# Editing a minibinder against a Curvibacter S4 domain-containing protein

The target is an S4 domain-containing protein from Curvibacter.

Target sequence: MNDPIRLSKHVADQAACSRREAELLIEGGWVKVNGQIVEEPQHRVSPGSDEVWVDPQARPESVPPATLLWYRPDPKTPCDAQALQGSAPISRFPVRVLKRHFTQQQAIAGLEGLATGLVVFTQDGRMRRRLLEDEAEIEQEFMLELPGQLTNEAIDQLAARLQQARLWPLVPVVGKVSLNARGPQGTRLRFALKASSAQGVLALCAQAGLRPQALRRTRLGRVGLTGLEPGQWRFMGPHEKF

Starting minibinder sequence: GLEEVERMLDEAEDDDDAEWAAHVLYAVLFDMGEDYLEYLKEAWELIEEFAKKGPSEENAEELIKKLRELVEKAKAH

Predicted starting complex, target first:
């Protein structure tokens, strides 16, 4: 018999707060309707039939924009933040995961072709500007897998090519290549580069006649894959910086 | 040189082969020098386009076709 009303109106009445405060509580994931978190202030509820619970410890604060760090497990897996909703993030502490954390996400530091490893999604405009506009200043780390056991001479030649490399529009590549591991499955080289990309590493390899089996970005600035296994993701912490 | 790229394009079987051939073409054009800069730019644009579109049989076939056209233009230079 009760006509549905907006959840924001119901919460404002129930918690004796403003409509804006109610919207913030709902958007923050502090409100359950019939035991389920509802994040949409416009959601319709029927007073008297629907159970609306507001967490007594809730504060009506804006949800900060989220940055998501994902270990892309395979070069063919699309960079799609919505797909991350299907699994819990890696976290040392309980975290509240909201639907809005995955909306309007952009894969700012994406990976292409053969590349796996660290992908960044962000809703944060300052973070987006950092990754797009300061790219030349942010060091990236790549692990490259090559077949066979590369000689030290071949590695030295690749290092020399790196010092001469120019990527379109003929910008110098700044960085180093070094041996990371050599073993039964081949040679792993570590690249630490500024003003470059996964495509830049592939171009260097092509110039050296070295066809890679795999390429993985392991670090972007100060942020790496520590604590993540392939396919896993986590929130970027408030004190972390690229 | 360009002949190696043509062979790679003829032998390409999948998207990984196509992408690799694109990078080899870029490397060859870079070594050919200043007179080939417009072709070098085209090669890089093809690499970036393929990376954004993603791997697929259709995208690989399109890339191979465009790379052959670019090789022919560079040879006719």
């Amino acid at each position: 018999m009760n006509d549905p009303i907006r959840l924001s109106k119901h919460v404002a009445d129930q918690a004796a707060c403003s409509r804006r405060e109610a919207e913030l509580l709902i958007e923050g994931g502090w409100v359950k309707v019939n035991g389920q978190i509802v994040e949409e202030p416009q959601h319709r509820v029927s007073p008297g039939s629907d159970e609306v619970w507001v967490d007594p410890q809730a504060r009506p604060e804006s949800v900060p924009p989220a940055t998501l760090l994902w270990y892309r497990p395979d070069p063919k897996t699309p960079c799609d933040a919505q797909a991350l909703q299907g699994s819990a993030p890696i976290s040392r502490f309980p975290v509240r995961v909201l639907k809005r954390h995955f909306t309007q996400q952009q894969a700012i530091a994406g990976l292409e072709g053969l590349a796996t490893g660290l992908v960044v999604f962000t809703q944060d405009g300052r973070m987006r500007r950092r990754l797009l506009e300061d790219e030349a200043e942010i060091e990236q780390e790549f692990m490259l897998e090559l077949p066979g056991q590369l000689t030290n001479e071949a590695i030295d030649q690749l290092a020399a090519r790196l010092q001469q490399a120019r990527l379109w529009p003929l910008v110098p590549v700044v960085g180093k290549v070094s041996l990371n591991a050599r073993g039964p499955q081949g040679t792993r080289l570590r690249f630490a580069l500024k003003a470059s990309s996964a495509q830049g590493v592939l171009a260097l390899c092509a110039q050296a006649g070295l066809r890679p089996q795999a390429l993985r970005r392991t670090r972007l600035g100060r942020v790496g894959l520590t604590g993540l296994e392939p396919g896993q993701w986590r929130f970027m912490g408030p004190h972390e910086k690229f | 040189g360009l002949e190696e790229v043509e062979r790679m394009l003829d032998e390409a079987e999948d998207d990984d082969d196509a992408e690799w051939a694109a990078h080899v073409l870029y490397a060859v054009l870079f070594d050919m020098g200043e007179d080939y800069l417009e072709y070098l730019k085209e090669a890089w644009e093809l690499i970036e386009e393929f990376a954004k579109k993603g791997p697929s049989e259709e995208n690989a076939e399109e890339l191979i076709k465009k790379l052959r056209e670019l090789v022919e233009k560079a040879k006719a230079h």

All structures here are predicted, and every binding outcome comes from scoring their interfaces, not from measurement.

## 1. D17P and W44K

What happens when the binder takes D17P in helix 2 and W44K in helix 3?

Predicted affinity decreases sharply, so the starting design remains the reference. There, binder D17 forms a salt bridge with target R211, and binder W44 rests against target L167, W168 and Q199. The candidate cannot be placed reliably on the target, so its contacts are unknown, and neither edit can be blamed alone.

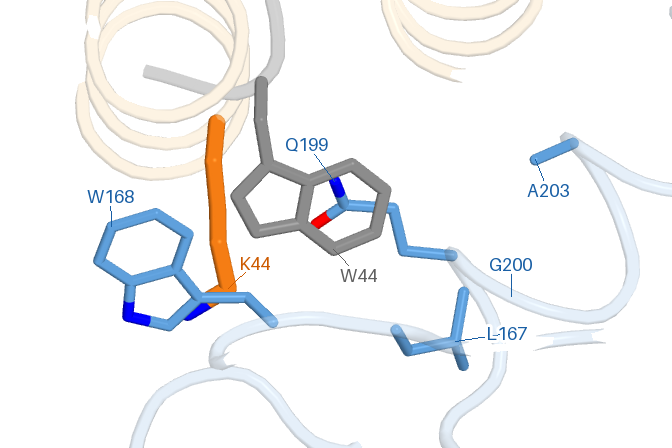
W44K near target L167, W168 and Q199, with the old side chain gray, the new one orange and target residues blue. The close-ups each come from a single predicted structure, whose polar contacts are dashed; a bond that most other predictions lack is treated as absent in the text.

## 2. E48L

How does E48L, in binder helix 3, compare with the reference?

The two are about level by the score, and the edit is dropped. The glutamate has no consistent target partner, and leucine only grazes target Q199. Binder E19 and H23 lose hydrogen bonds to Q199 at no evident net cost.

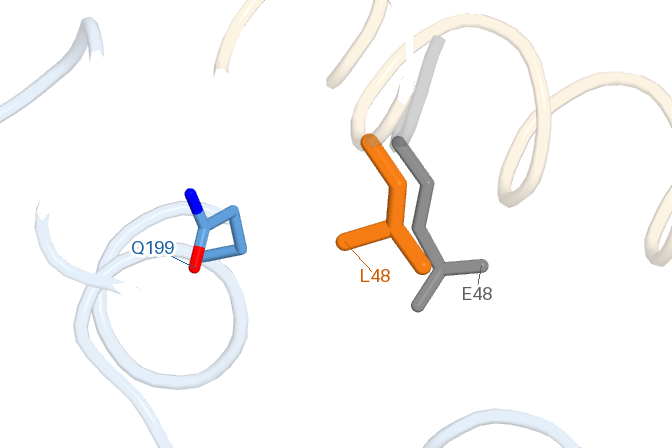
E48L beside target Q199.

## 3. A27P

What does A27P do in binder helix 2?

It is predicted to weaken binding, so A27 stays. Alanine sits against target A206 and Q207, whereas proline keeps only Q207. Binder E19 gains contact with target L114, but it and binder H23 lose hydrogen bonds to target Q199. Proline lacks a backbone amide hydrogen and may distort this helix.

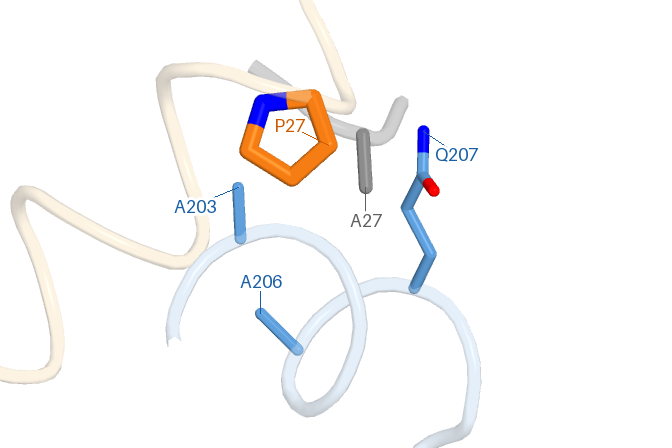
A27P with target A203, A206 and Q207.

## 4. D15F

How does the binder fare with D15F in helix 2?

Predicted affinity increases, and this candidate becomes the reference. The aspartate's salt bridge to target K76 disappears, and phenylalanine finds no lasting partner, although neighboring binder D16 now meets target L114. The benefit may be indirect, perhaps from thinning a run of mutually repelling acidic residues.

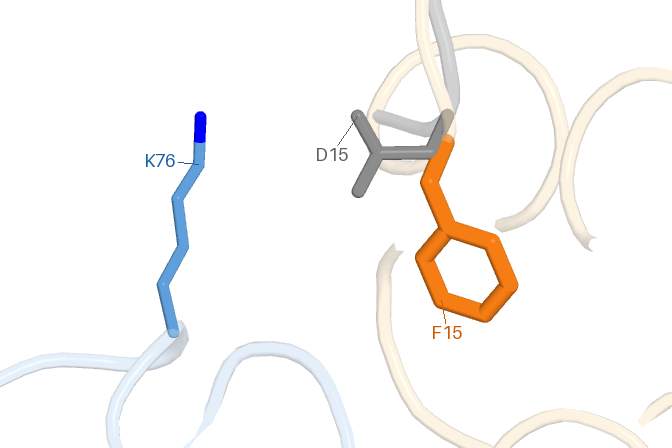
D15F next to target K76.

## 5. A27Q and P55Q

What follows from pairing A27Q in binder helix 2 with P55Q in a loop?

Predicted affinity is essentially unchanged, and neither edit is kept. Binder Q27 retains target Q207 but loses A206, while binder Q55 touches target K76 as proline does. Elsewhere, gains may offset losses: binder H23 and W44 add contacts with target A203, while binder D16 leaves target L114 and binder F30 leaves target R166.

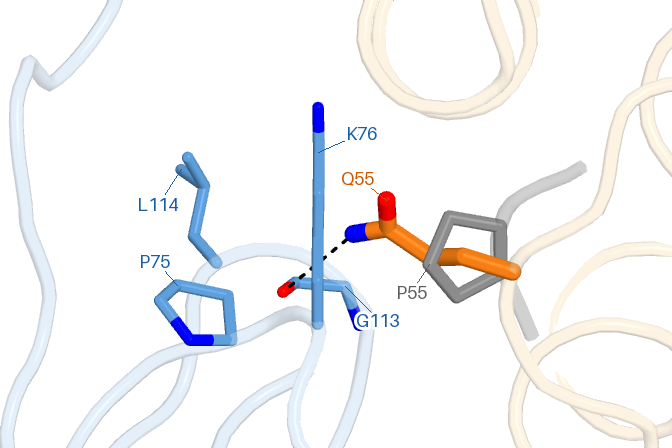
P55Q near target P75, K76, G113 and L114.

## 6. H23K

Which way does H23K, in binder helix 2, move the prediction?

The candidate is inferior by the score and is set aside. Like histidine, lysine hydrogen-bonds to target Q199 and lies against L202 and A203, but it lacks the additional bond to the Q199 backbone. Binder E19 and A51 also lose contacts with Q199. A flexible, charged side chain may suit this partly nonpolar patch poorly.

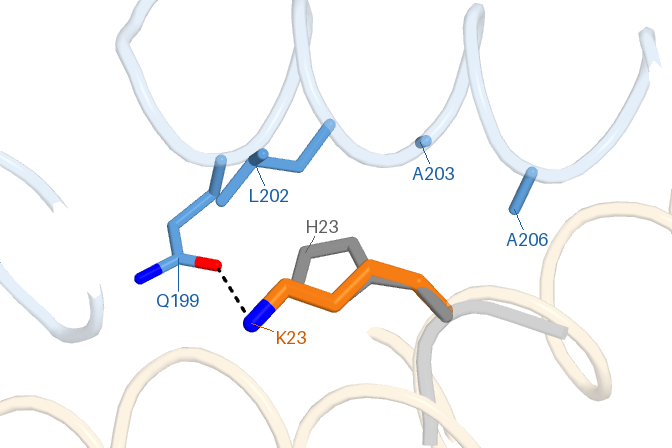
H23K among target Q199, L202, A203 and A206.

## 7. K41M

What is the effect of K41M in binder helix 3?

The edit is predicted to weaken binding greatly, so K41 stays. Lysine lies against target W168, whereas methionine merely brushes target P169. Binder Y26 loses its hydrogen bond to the W168 backbone, and binder E19 and H23 lose bonds to target Q199. One possible reason is that lysine's positive charge attracts the tryptophan ring in a way neutral methionine cannot reproduce.

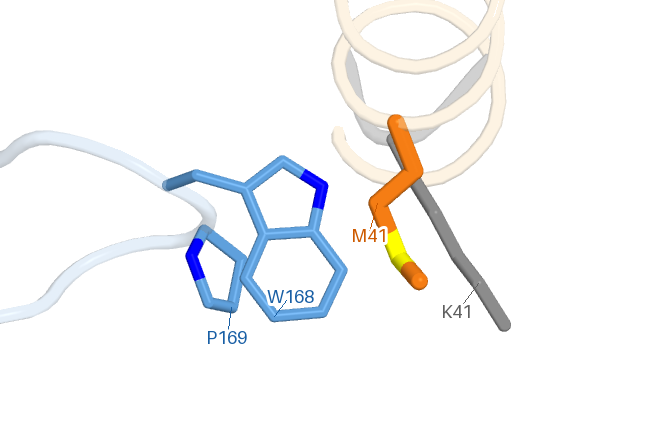
K41M beside target W168 and P169.

## 8. E19K

How does the charge reversal E19K in binder helix 2 turn out?

Predicted affinity decreases, leaving the reference as it is. Glutamate touches target L114 and hydrogen-bonds to Q199; lysine instead bonds to the backbone of target G113. Binder H23 and A51 also lose contacts with Q199. The combined rearrangement may matter more than the glutamate's hydrogen bond, which the E48L candidate loses harmlessly.

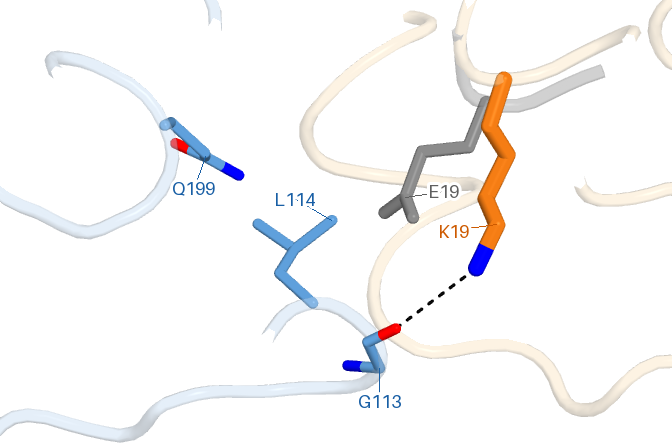
E19K with target G113, L114 and Q199.

## 9. D16F

What comes of D16F in binder helix 2?

This edit is predicted to strengthen binding and joins D15F in the reference. Position 16 keeps its contact with target L114 and its backbone hydrogen bond to target R211, while the ring also reaches target P75. Binder W44 gains target A203. The extra nonpolar contact plausibly helps in this setting.

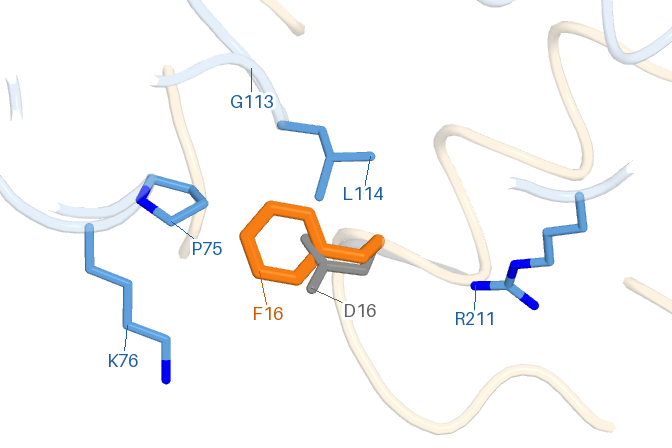
D16F near target P75, L114 and R211.

## 10. F16W

Does F16W, a larger ring at the same binder position, change the prediction?

Predicted affinity holds about steady, and F16 is retained. Tryptophan preserves the contacts with target P75, L114 and R211 and adds G113. The site appears to accept extra bulk without rewarding it.

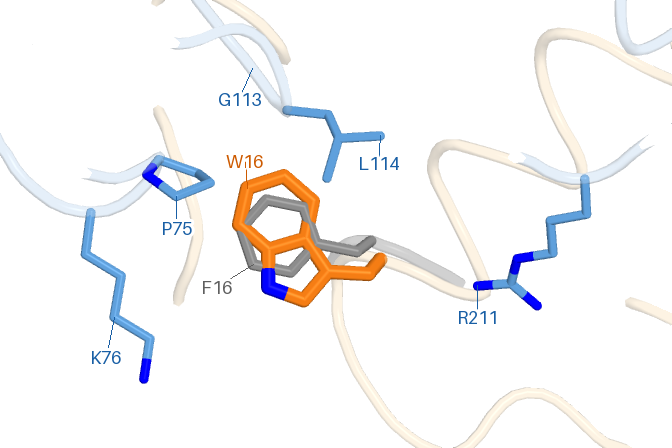
F16W near target P75, G113, L114 and R211.

## 11. W20Q and F30N

How do W20Q and F30N, both in binder helix 2, perform together?

The candidate is far inferior by the score, and both edits are discarded. Binder W20 spans target C205, A206, L210, R211 and P212, but glutamine only skims the last two. Binder F30 lies against target R166 and L170, while asparagine holds neither. The salt bridge from binder D17 to target R211 also goes. Small amides probably cannot replace these broad aromatic surfaces, though each edit's share is unknown.

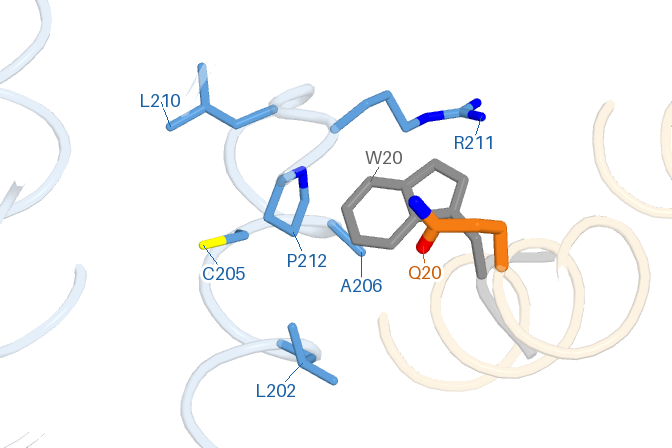
W20Q with target C205, A206, L210, R211 and P212.

## 12. W44Q

What does W44Q do in binder helix 3?

Predicted affinity decreases steeply, so W44 stays. Tryptophan bridges target W168, Q199 and A203, whereas glutamine reaches only W168. Binder H23, F30 and L40 also lose contact with target A203, L170 and W168, respectively. The large ring seems to seat the binder across a target loop and helix, supporting contacts beyond its own.

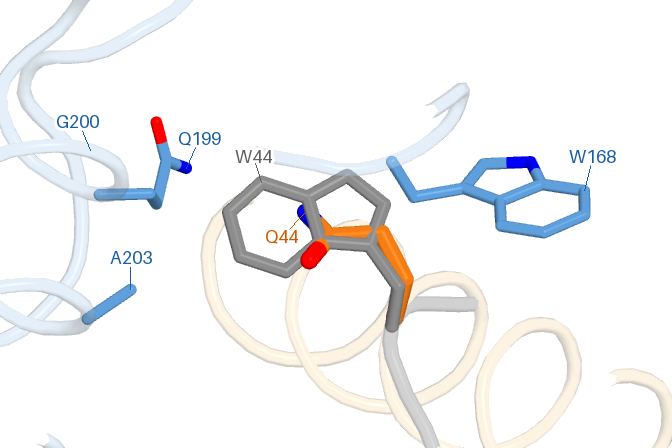
W44Q among target W168, Q199, G200 and A203.

## 13. A51Q

Where does A51Q, in binder helix 3, leave the design?

It is inferior by the score, and alanine is kept. Binder A51 touches target Q199 and shares a backbone-to-backbone hydrogen bond with target G113. Glutamine gives up that bond, instead touching target E112 and hydrogen-bonding to Q199. Binder H23 and W44 lose target A203, and binder I47 loses Q199, suggesting that the longer side chain displaces nearby packing.

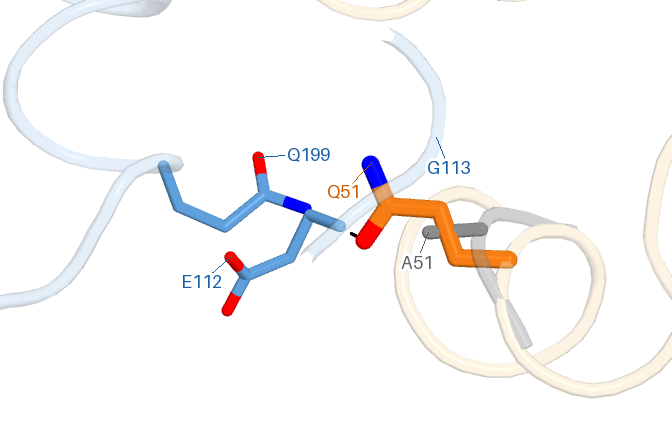
A51Q beside target E112, G113 and Q199.

## 14. H23F and F30H

What results from combining H23F and F30H in binder helix 2?

The candidate is superior by the score, and both edits enter the reference. Binder F23 covers target Q199, L202 and A203 without histidine's hydrogen bonds. Binder H30 trades phenylalanine's packing against target R166 and L170 for a hydrogen bond to the R166 backbone. Binder F16 gains target K76, and binder Y26 gains target A203 as binder W44 loses it. Each ring may suit its new surroundings, but neither edit is tested alone.

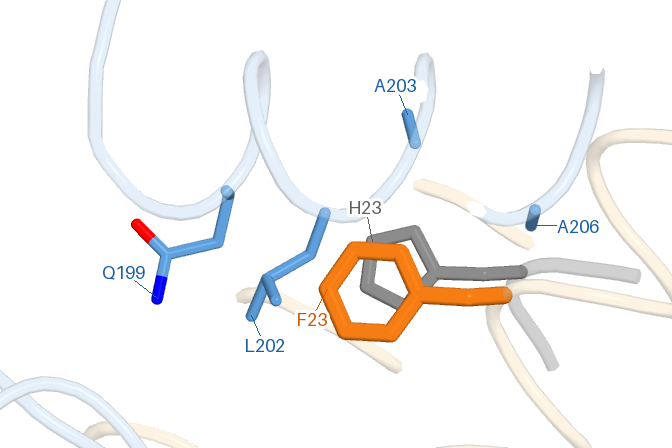
H23F with target Q199, L202, A203 and A206.

## 15. L37H

How does L37H in binder helix 3 affect predicted binding?

It makes little difference and is not carried forward. Leucine only grazes target W168 and L170, while histidine settles against L170. That closer contact may be too peripheral to count.

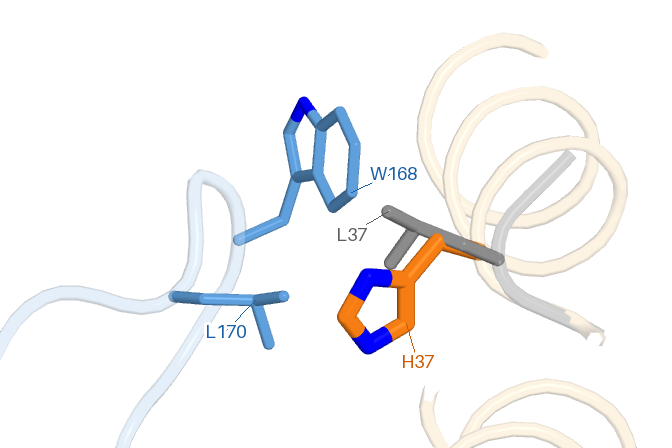
L37H near target W168 and L170.

## 16. L37F

What about L37F at the same binder position?

This candidate also roughly ties the reference by the score, so L37 remains. Phenylalanine replaces leucine's glancing contacts with packing against target L170. With polar and nonpolar rings faring alike, this contact appears to add little.

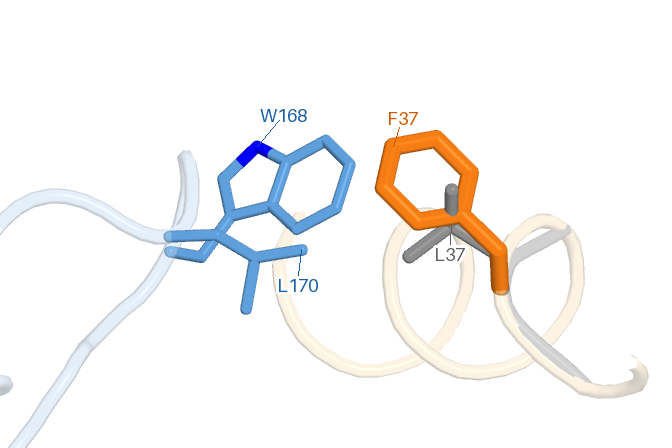
L37F near target W168 and L170.

## 17. F16D

What happens when F16D restores the original residue in binder helix 2?

Predicted affinity barely moves, and the reference keeps F16. Aspartate loses the ring's contacts with target P75, K76 and L114, while its backbone hydrogen-bonds to target R211. The earlier advantage of phenylalanine may depend on binder positions 23 and 30, which now differ; the contacts do not settle why.

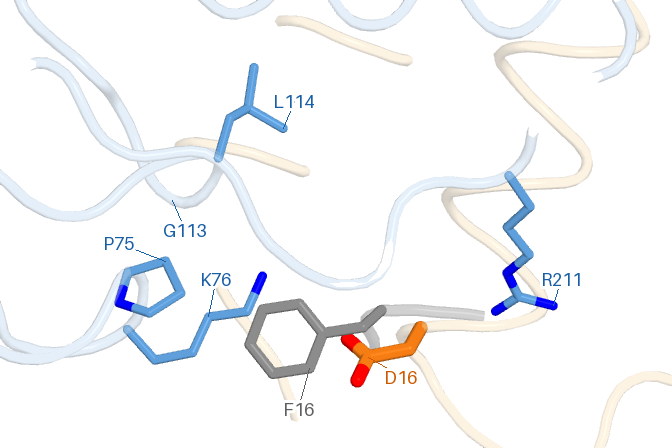
F16D with target P75, K76, L114 and R211.

## 18. D17G and E19K

How does the binder respond to D17G and E19K in helix 2?

Together they are predicted to weaken binding, and neither is adopted. Glycine removes the salt bridge to target R211. Binder position 19 goes from brushing target G113 and L114 to brushing only G113, and binder Y26 stops packing against target W168. Glycine may also loosen the helix, but E19K is unfavorable alone in an earlier reference, so the cost of D17G is uncertain.

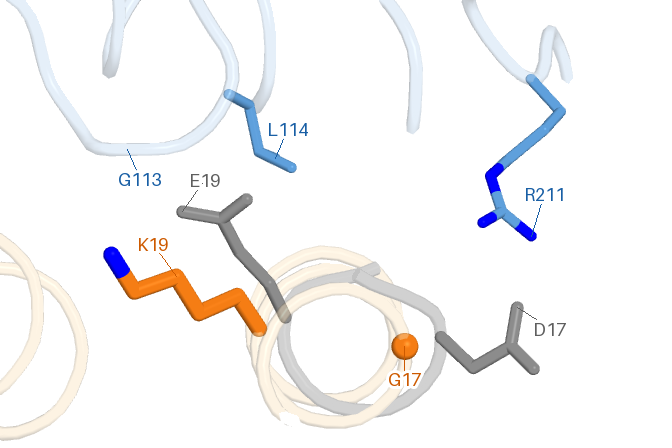
E19K and D17G near target G113, L114 and R211.

## What the predictions favor

The best design overall is candidate 14, carrying D15F, D16F, H23F and F30H. It is far superior to the start by the score, and its interface is predicted with confidence.

Final sequence: GLEEVERMLDEAEDFFDAEWAAFVLYAVLHDMGEDYLEYLKEAWELIEEFAKKGPSEENAEELIKKLRELVEKAKAH

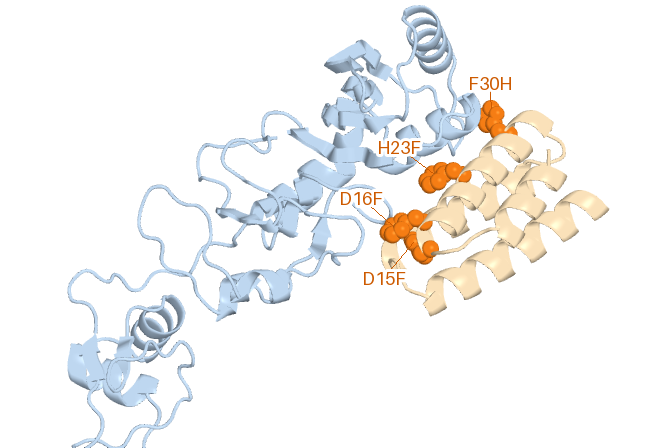
The whole final complex, with the target pale blue, the binder pale orange and side chains that differ from the start as orange spheres.

The predictions favor broad aromatic surfaces against the target's Q199–Q207 helix and nearby loops. On binder helix 3, the clearest needs are tryptophan at 44, spanning target W168 and Q199, and lysine at 41, against W168. A small residue at 51 is preferred, with its backbone bonded to target G113.

On binder helix 2, the favored arrangement has W20 covering the target patch from C205 to P212, acidic D17 paired with target R211, and Y26 bonded to the backbone of target W168, although none is edited alone. F23 and H30 are favored as a pair. Phenylalanine at 15 helps without a steady contact, while its benefit at 16 appears to depend on context. Binder positions 37 and 48 tolerate the edits tried but gain nothing.

The predictions argue against replacing binder W44, or W20 and F30 together, with polar side chains. They also disfavor lysine at 19 or 23, proline at 27, methionine at 41 and glutamine at 51.